Biochemist: The target is an ABM domain-containing protein from Ligilactobacillus agilis: MILQIVTNKVKAGKVAAYLEAAKLFIADQKQVPGCTAARIYGNSKQDEVVIVSSWESEAAMTSQYANEAFLKHKDFMKPYFIGNETLILREIN

The starting binder is a nanobody: QVQLQESGGGLVQAGGSLRLSCAASGSISSVKLFTWYRQAPGKQREWVATMNSYGLKNYASSVEGRFTLSRDNAKNTVYLQMNSLKPEDTAVYYCNLLSERPNYWGQGTQVTVSS

Where do they meet?

Structural biologist: On a helical surface of the target. The nanobody's Thr35 and Tyr37 hydrogen-bond to target Lys72, while its Leu33, Thr50, Asn52, Leu56 and Asn58 gather around target Phe76. Its CDR1 loop covers target Leu24, its Tyr54 reaches target Glu20, and its framework Trp47 lies against target Glu68, Leu71 and Lys72. Numbering is sequential along each chain, not an antibody scheme. All structures and binding outcomes here are computed, not measured.

Biochemist: What does Leu33Gln + Thr35Lys + Leu98Tyr do to the nanobody?

Structural biologist: In CDR1, Leu33 rests on target Leu24 and Phe76, and Thr35 bonds to target Lys72. Leu98 in CDR3 grazes target Leu24 and Asp28. The mutant is predicted to weaken binding greatly, and no reliable pose emerges. A new lysine might repel target Lys72, but the three effects cannot be separated.

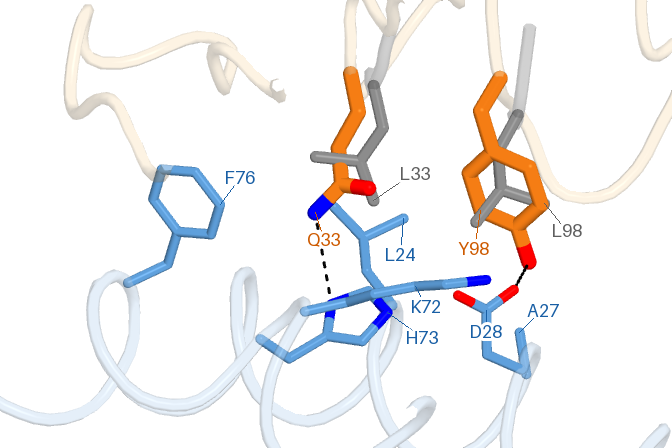
Leu33Gln + Leu98Tyr near target Leu24, Asp28 and Phe76, with old side chains gray, new ones orange and target residues blue. The close-ups each come from a single predicted structure, whose polar contacts are dashed; the text follows the consensus of the predictions, so the two can differ.

Biochemist: And Leu33Gln + Asn52Met + Leu98Lys?

Structural biologist: This changes the same two leucines, plus CDR2's Asn52, which contacts target Phe76. It underperforms the start by a wide margin in silico. Met52 meets target Leu24 and Phe76, and Lys98 forms a salt bridge with target Asp28 but sits near target Lys72. Gln33 only brushes the surface, and binder Tyr54 loses target Glu20. Lost contacts and repulsion may outweigh the gains.

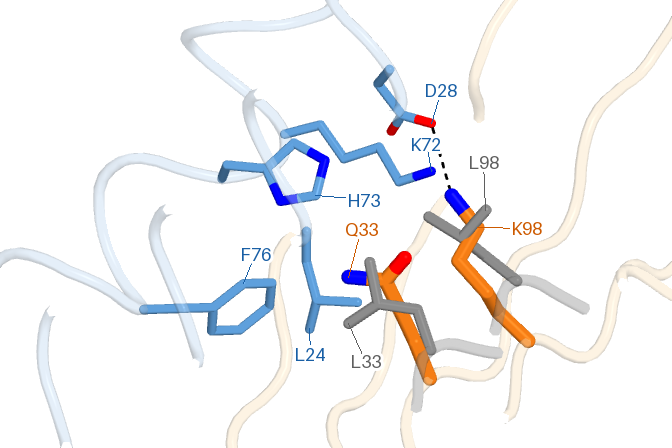
Leu33Gln + Leu98Lys beside target Leu24, Asp28, Lys72 and Phe76.

Biochemist: What about Glu100Val?

Structural biologist: Glu100 in CDR3 lightly touches target Lys23, Leu24 and Ala27. Predicted binding is essentially unchanged, so the start remains the running best. Valine makes no lasting contact, suggesting that those light touches contribute little.

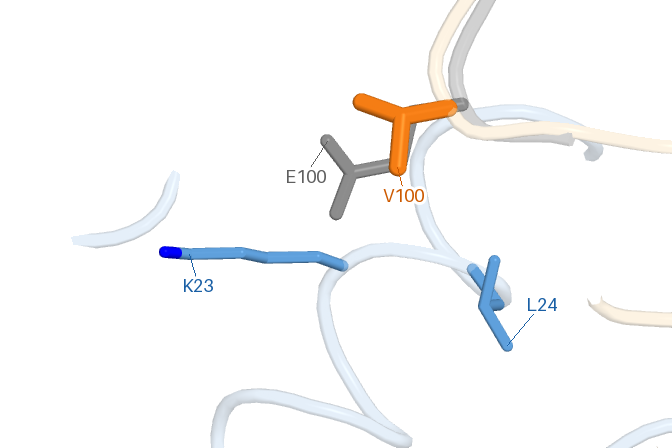
Glu100Val with target Lys23 and Leu24.

Biochemist: How does Leu56Lys fare?

Structural biologist: Leu56 in CDR2 lies against target Phe76. The mutant performs about as well as the running best in silico and is not kept. Lysine contacts both Phe76 and Asp75 of the target, so its long hydrocarbon stem probably stands in for leucine.

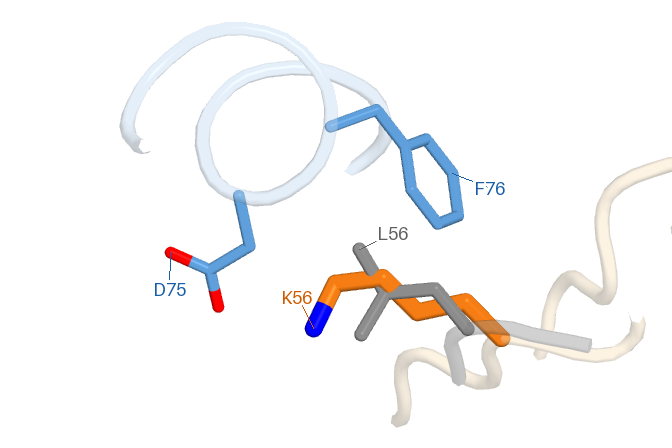
Leu56Lys next to target Asp75 and Phe76.

Biochemist: What happens with Leu33Gln + Tyr54Asn + Asn103Ser?

Structural biologist: Leu33 spans target Leu24 and Phe76, CDR2's Tyr54 hydrogen-bonds to target Glu20, and CDR3's Asn103 skims target Gln31. The combination is predicted to destabilize the complex severely. Ser103 still skims its partner, but Gln33 packs only against target Leu24, and Asn54 disengages, perhaps too short to reach. Binder Trp47 and Asn58 also lose target Glu68 and Asp75, respectively.

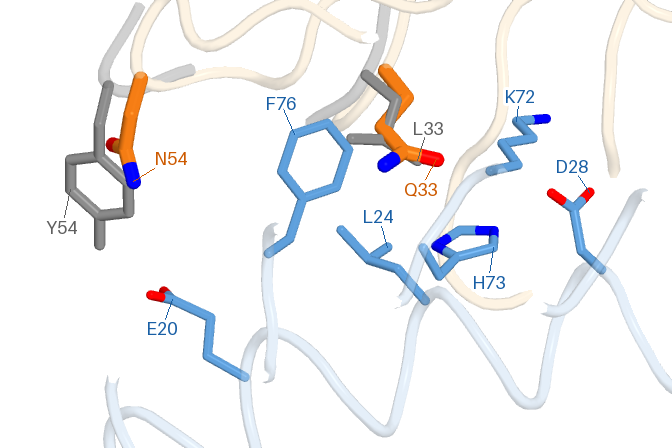
Leu33Gln + Tyr54Asn with target Glu20, Leu24 and Phe76.

Biochemist: And Asn52Ser alone?

Structural biologist: Asn52 sits against target Phe76. This mutation is predicted to weaken binding. Serine keeps that contact, but nearby binder Tyr54 stops packing against target Glu20, so asparagine may help hold CDR2 in shape.

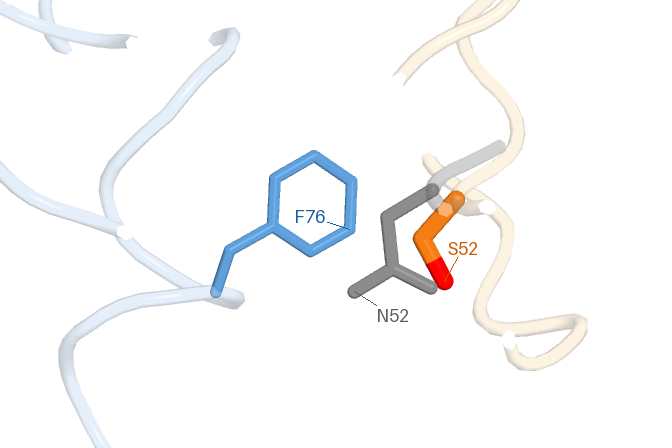
Asn52Ser beside target Phe76.

Biochemist: What of Thr50Asp + Asn52Arg + Leu98Trp?

Structural biologist: Thr50 in CDR2 contacts target Lys72 and Phe76, Asn52 shares that phenylalanine, and Leu98 grazes target Leu24 and Asp28. In silico, the mutant heavily underperforms the running best, with no dependable pose to inspect. Two new charges beside an aromatic ring could be costly, as could tryptophan's bulk.

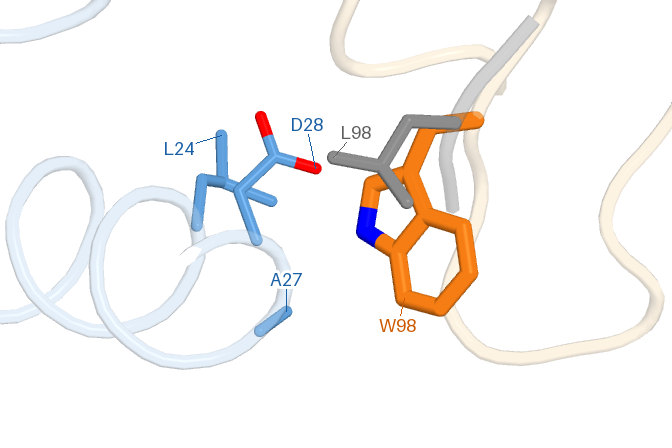
Leu98Trp, overlaid on the earlier design's pose, with target Leu24, Ala27 and Asp28.

Biochemist: What does Leu33Phe give?

Structural biologist: Leucine here links two hydrophobic target residues, Leu24 and Phe76. Phenylalanine is predicted to weaken binding sharply, and the nanobody's placement becomes uncertain. Hydrophobicity alone seems insufficient: a rigid ring may not fit where the smaller, branched leucine does.

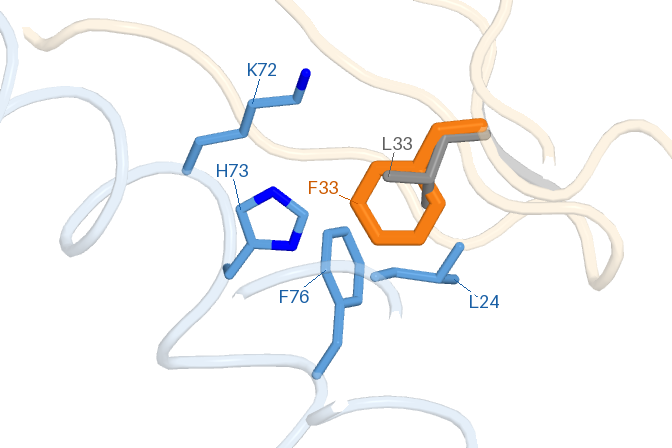
Leu33Phe among target Leu24, Lys72, His73 and Phe76.

Biochemist: And Thr50Trp?

Structural biologist: Thr50 is tucked against target Lys72 and Phe76. The mutation is predicted to destabilize the complex greatly. No trustworthy pose results, though a reasonable guess is that this spot has no room for an indole ring.

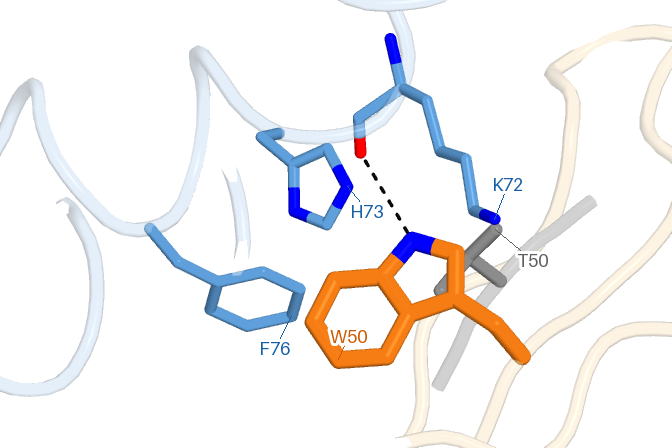
Thr50Trp with target Lys72, His73 and Phe76.

Biochemist: How about Thr35Glu + Asn52Met + Leu98Ser?

Structural biologist: Thr35 bonds to target Lys72, Asn52 meets target Phe76, and Leu98 just reaches target Leu24 and Asp28. This mutant underperforms badly in silico. Its pose is too uncertain for contacts to explain the result or single out a mutation.

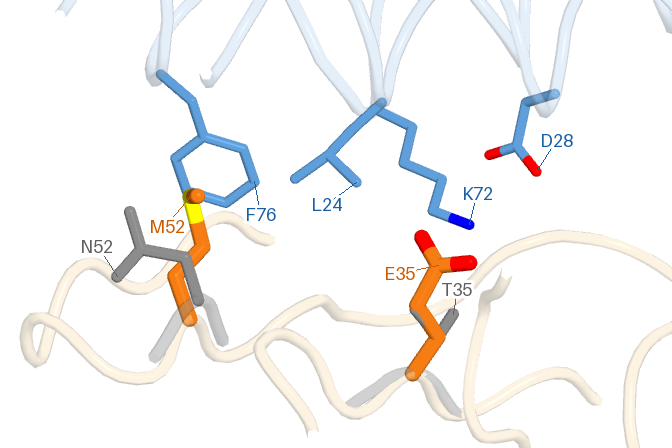
Thr35Glu + Asn52Met, overlaid on the earlier design's pose, near target Leu24, Asp28, Lys72 and Phe76.

Biochemist: What happens with Lys32Asn?

Structural biologist: Lys32 in CDR1 leans on target Leu24. The mutant outperforms the start in silico and becomes the running best. Asn32 itself hardly touches that leucine, but binder Val31 now packs against target Glu20 and Leu24, and binder Leu98 against target Asp28. Removing the long lysine may let the loops settle closer. Asn32 is carried forward.

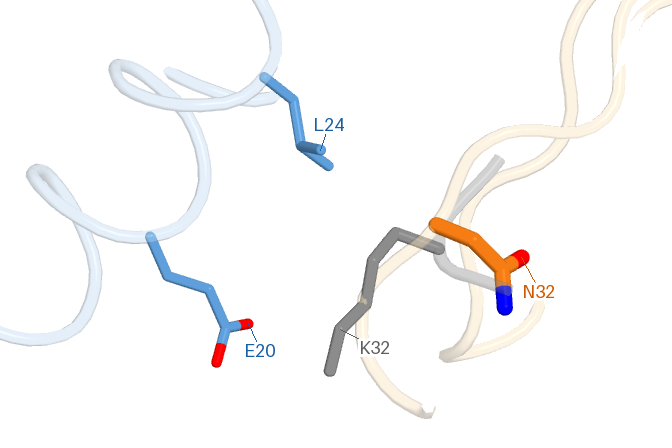
Lys32Asn near target Glu20 and Leu24.

Biochemist: On that background, what about Leu33Trp + Lys57Met + Arg101Gln?

Structural biologist: Leu33 still covers target Leu24 and Phe76, CDR2's Lys57 brushes that phenylalanine, and CDR3's Arg101 has no stable partner. Together they are predicted to weaken binding drastically, leaving no reliable pose. Trp33 is the natural suspect given Leu33Phe, but it is not isolated here.

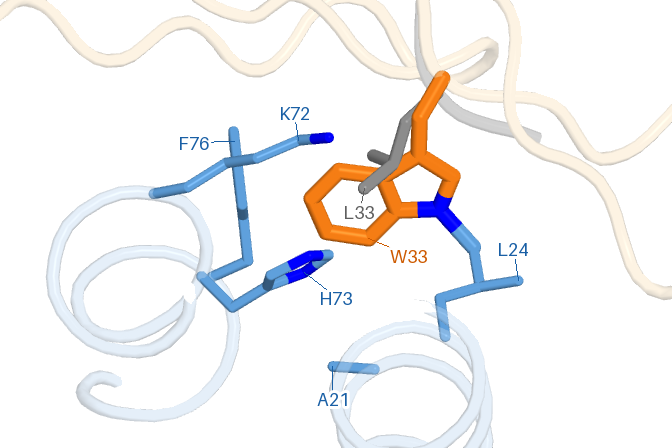
Leu33Trp among target Ala21, Leu24, His73 and Phe76.

Biochemist: And Asn32Thr + Tyr54Phe + Asn58Tyr?

Structural biologist: Asn32 grazes target Leu24, and Tyr54 bonds to target Glu20. Asn58 in CDR2 hydrogen-bonds to the target backbone at Leu71 and Lys72 and touches its Asp75 and Phe76. The mutant is predicted to destabilize the complex strongly and cannot be placed with confidence. Phenylalanine lacks tyrosine's hydroxyl, and tyrosine lacks asparagine's compact amide, so hydrogen bonds may be lost at both positions.

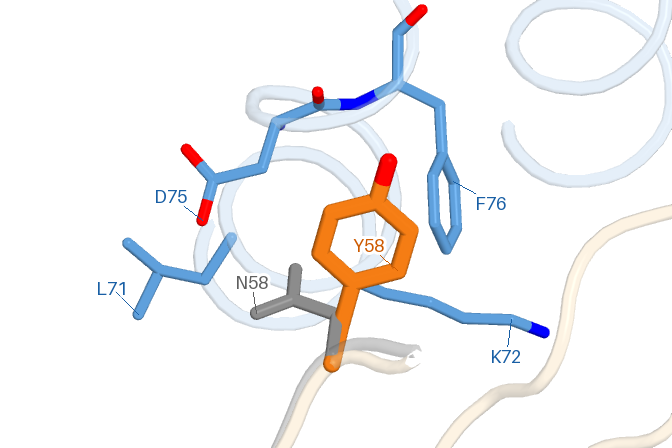
Asn58Tyr, overlaid on the earlier design's pose, with target Leu71, Lys72, Asp75 and Phe76.

Biochemist: What does Thr35Glu do by itself?

Structural biologist: Thr35 both packs against and hydrogen-bonds to target Lys72. In silico, glutamate underperforms the running best by a long way. It forms a salt bridge with that lysine but also approaches the negative target Asp28. Meanwhile, binder Trp47 loses target Leu71, and binder Thr50 loses target Lys72. Repulsion and disturbed packing probably cost more than the salt bridge returns.

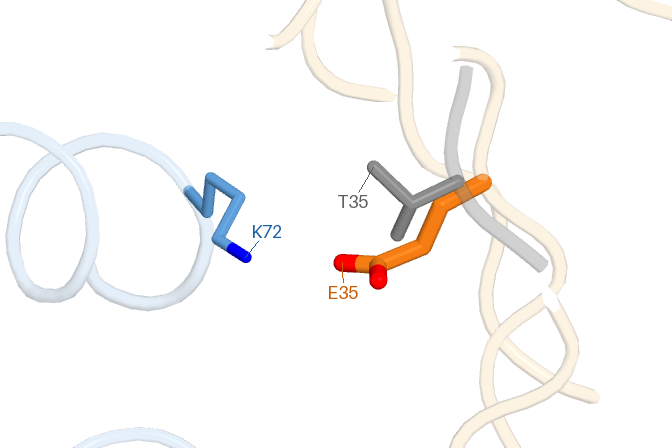
Thr35Glu beside target Lys72.

Biochemist: How does Glu100Val fare with Asn32 present?

Structural biologist: Glu100 now rests against target Lys23. Again, predicted binding hardly moves, and glutamate stays. Valine only skims target Lys23, Leu24 and Ala27, so even the closer glutamate contact appears dispensable.

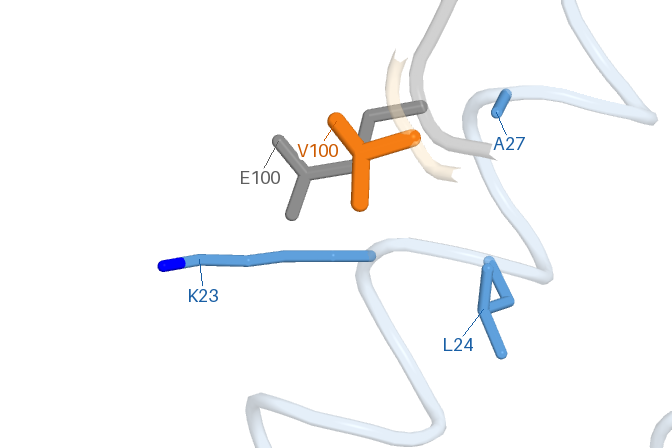
Glu100Val near target Lys23, Leu24 and Ala27.

Biochemist: And Val31Ser?

Structural biologist: Val31 in CDR1 contacts target Glu20 and Leu24. The complex is predicted to be about equally stable, so valine is retained. Serine gives up the leucine but adds a hydrogen bond to the glutamate, plausibly an even trade.

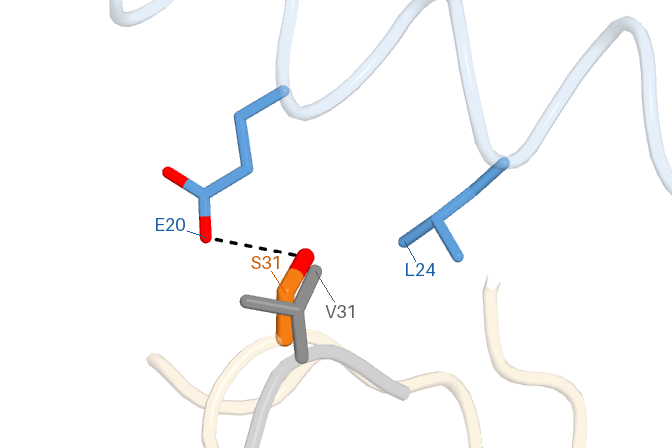
Val31Ser with target Glu20 and Leu24.

Biochemist: What about Leu56Arg + Ser99Glu + Pro102Ala?

Structural biologist: Leu56 lies on target Phe76. In CDR3, Ser99 brushes target Leu24 and Ala27, and Pro102 makes no persistent contact. This mutant is predicted to strengthen binding, and all three mutations enter the running best. Arg56 keeps target Phe76 and adds a hydrogen bond to the backbone of target Asp75, while contacts at 99 and 102 are unchanged. That bond, which lysine at 56 lacks, is a plausible reason, but no mutant isolates the arginine.

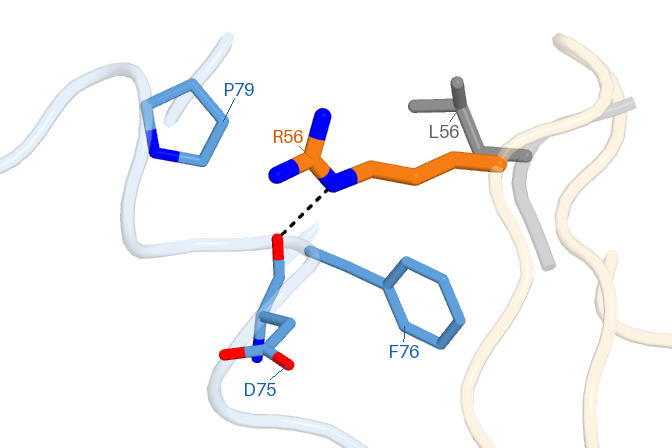
Leu56Arg beside target Asp75, Phe76 and Pro79.

Biochemist: From there, what does Glu99Tyr do?

Structural biologist: Glu99 has only glancing contact with target Leu24 and Ala27. The mutant underperforms in silico, so glutamate remains. Tyrosine finds no steady partner, binder Leu98 loses target Asp28, and binder Glu100 loses target Lys23. The ring may shift CDR3 away from the surface.

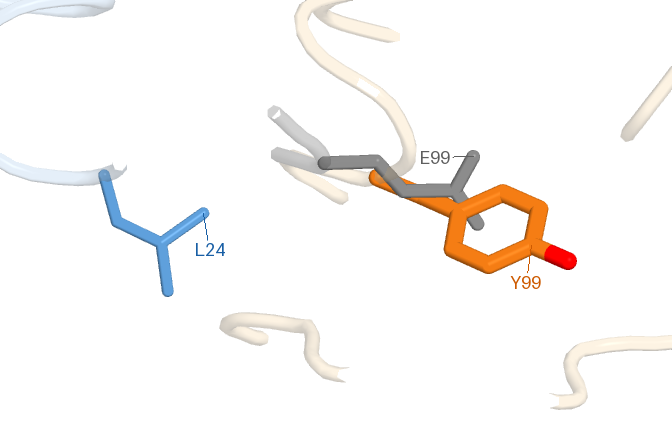
Glu99Tyr near target Leu24.

Biochemist: And Leu98Phe?

Structural biologist: Leu98 by now packs against target Leu24, Ala27 and Asp28. The mutation is predicted to destabilize the complex and is not kept. Phenylalanine touches the same three residues, but binder Thr35 loses its hydrogen bond to target Lys72, perhaps because the larger ring nudges the pair apart.

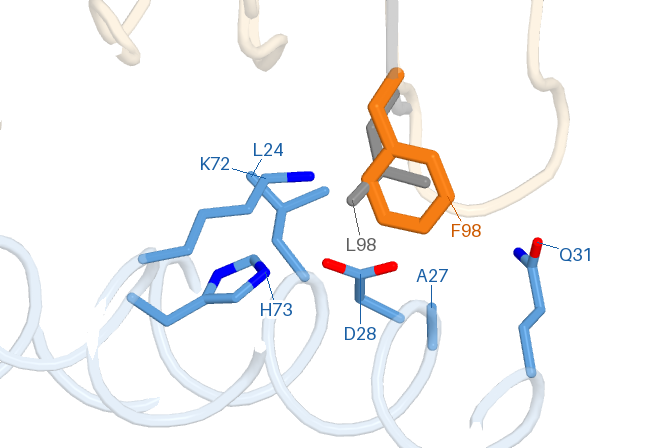
Leu98Phe with target Leu24, Ala27, Asp28 and Lys72.

Biochemist: Which design is best overall?

Structural biologist: The one carrying Lys32Asn + Leu56Arg + Ser99Glu + Pro102Ala. It far outperforms the start in silico, and its interface is predicted with confidence. Its sequence is: QVQLQESGGGLVQAGGSLRLSCAASGSISSVNLFTWYRQAPGKQREWVATMNSYGRKNYASSVEGRFTLSRDNAKNTVYLQMNSLKPEDTAVYYCNLLEERANYWGQGTQVTVSS

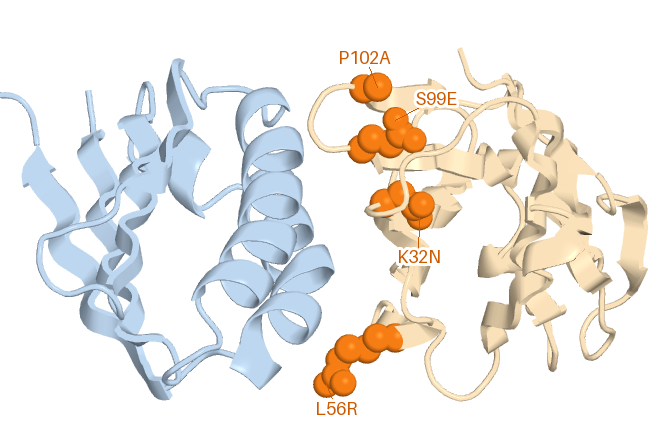
The whole final complex, with the target pale blue, the binder pale orange and side chains that differ from the start as orange spheres.

Biochemist: So what does this target want from a binder?

Structural biologist: The predictions favor closely fitted packing around the target's Leu24 and Phe76, and neutral hydrogen-bond partners for its Lys72. On the binder, that means leucines at 33 and 98, small threonines at 35 and 50, and asparagine at 52. Binder Tyr54 and Asn58 supply further hydrogen bonds, although they change only alongside other mutations, and the framework's Tyr37 and Trp47 make contacts that go untested.

Toward the edges, the predictions prefer asparagine to lysine at 32, and favor Arg56, reaching the target backbone, in company with Glu99 and Ala102. Serine at 31 and valine at 100 are tolerated. They argue against aromatic rings at 33, 50, 98 and 99, against shrinking 52 to serine, and against glutamate at 35, where a salt bridge to target Lys72 brings it close to target Asp28. Glutamine at 33 is also suspect, since every combination containing it is predicted to weaken binding greatly.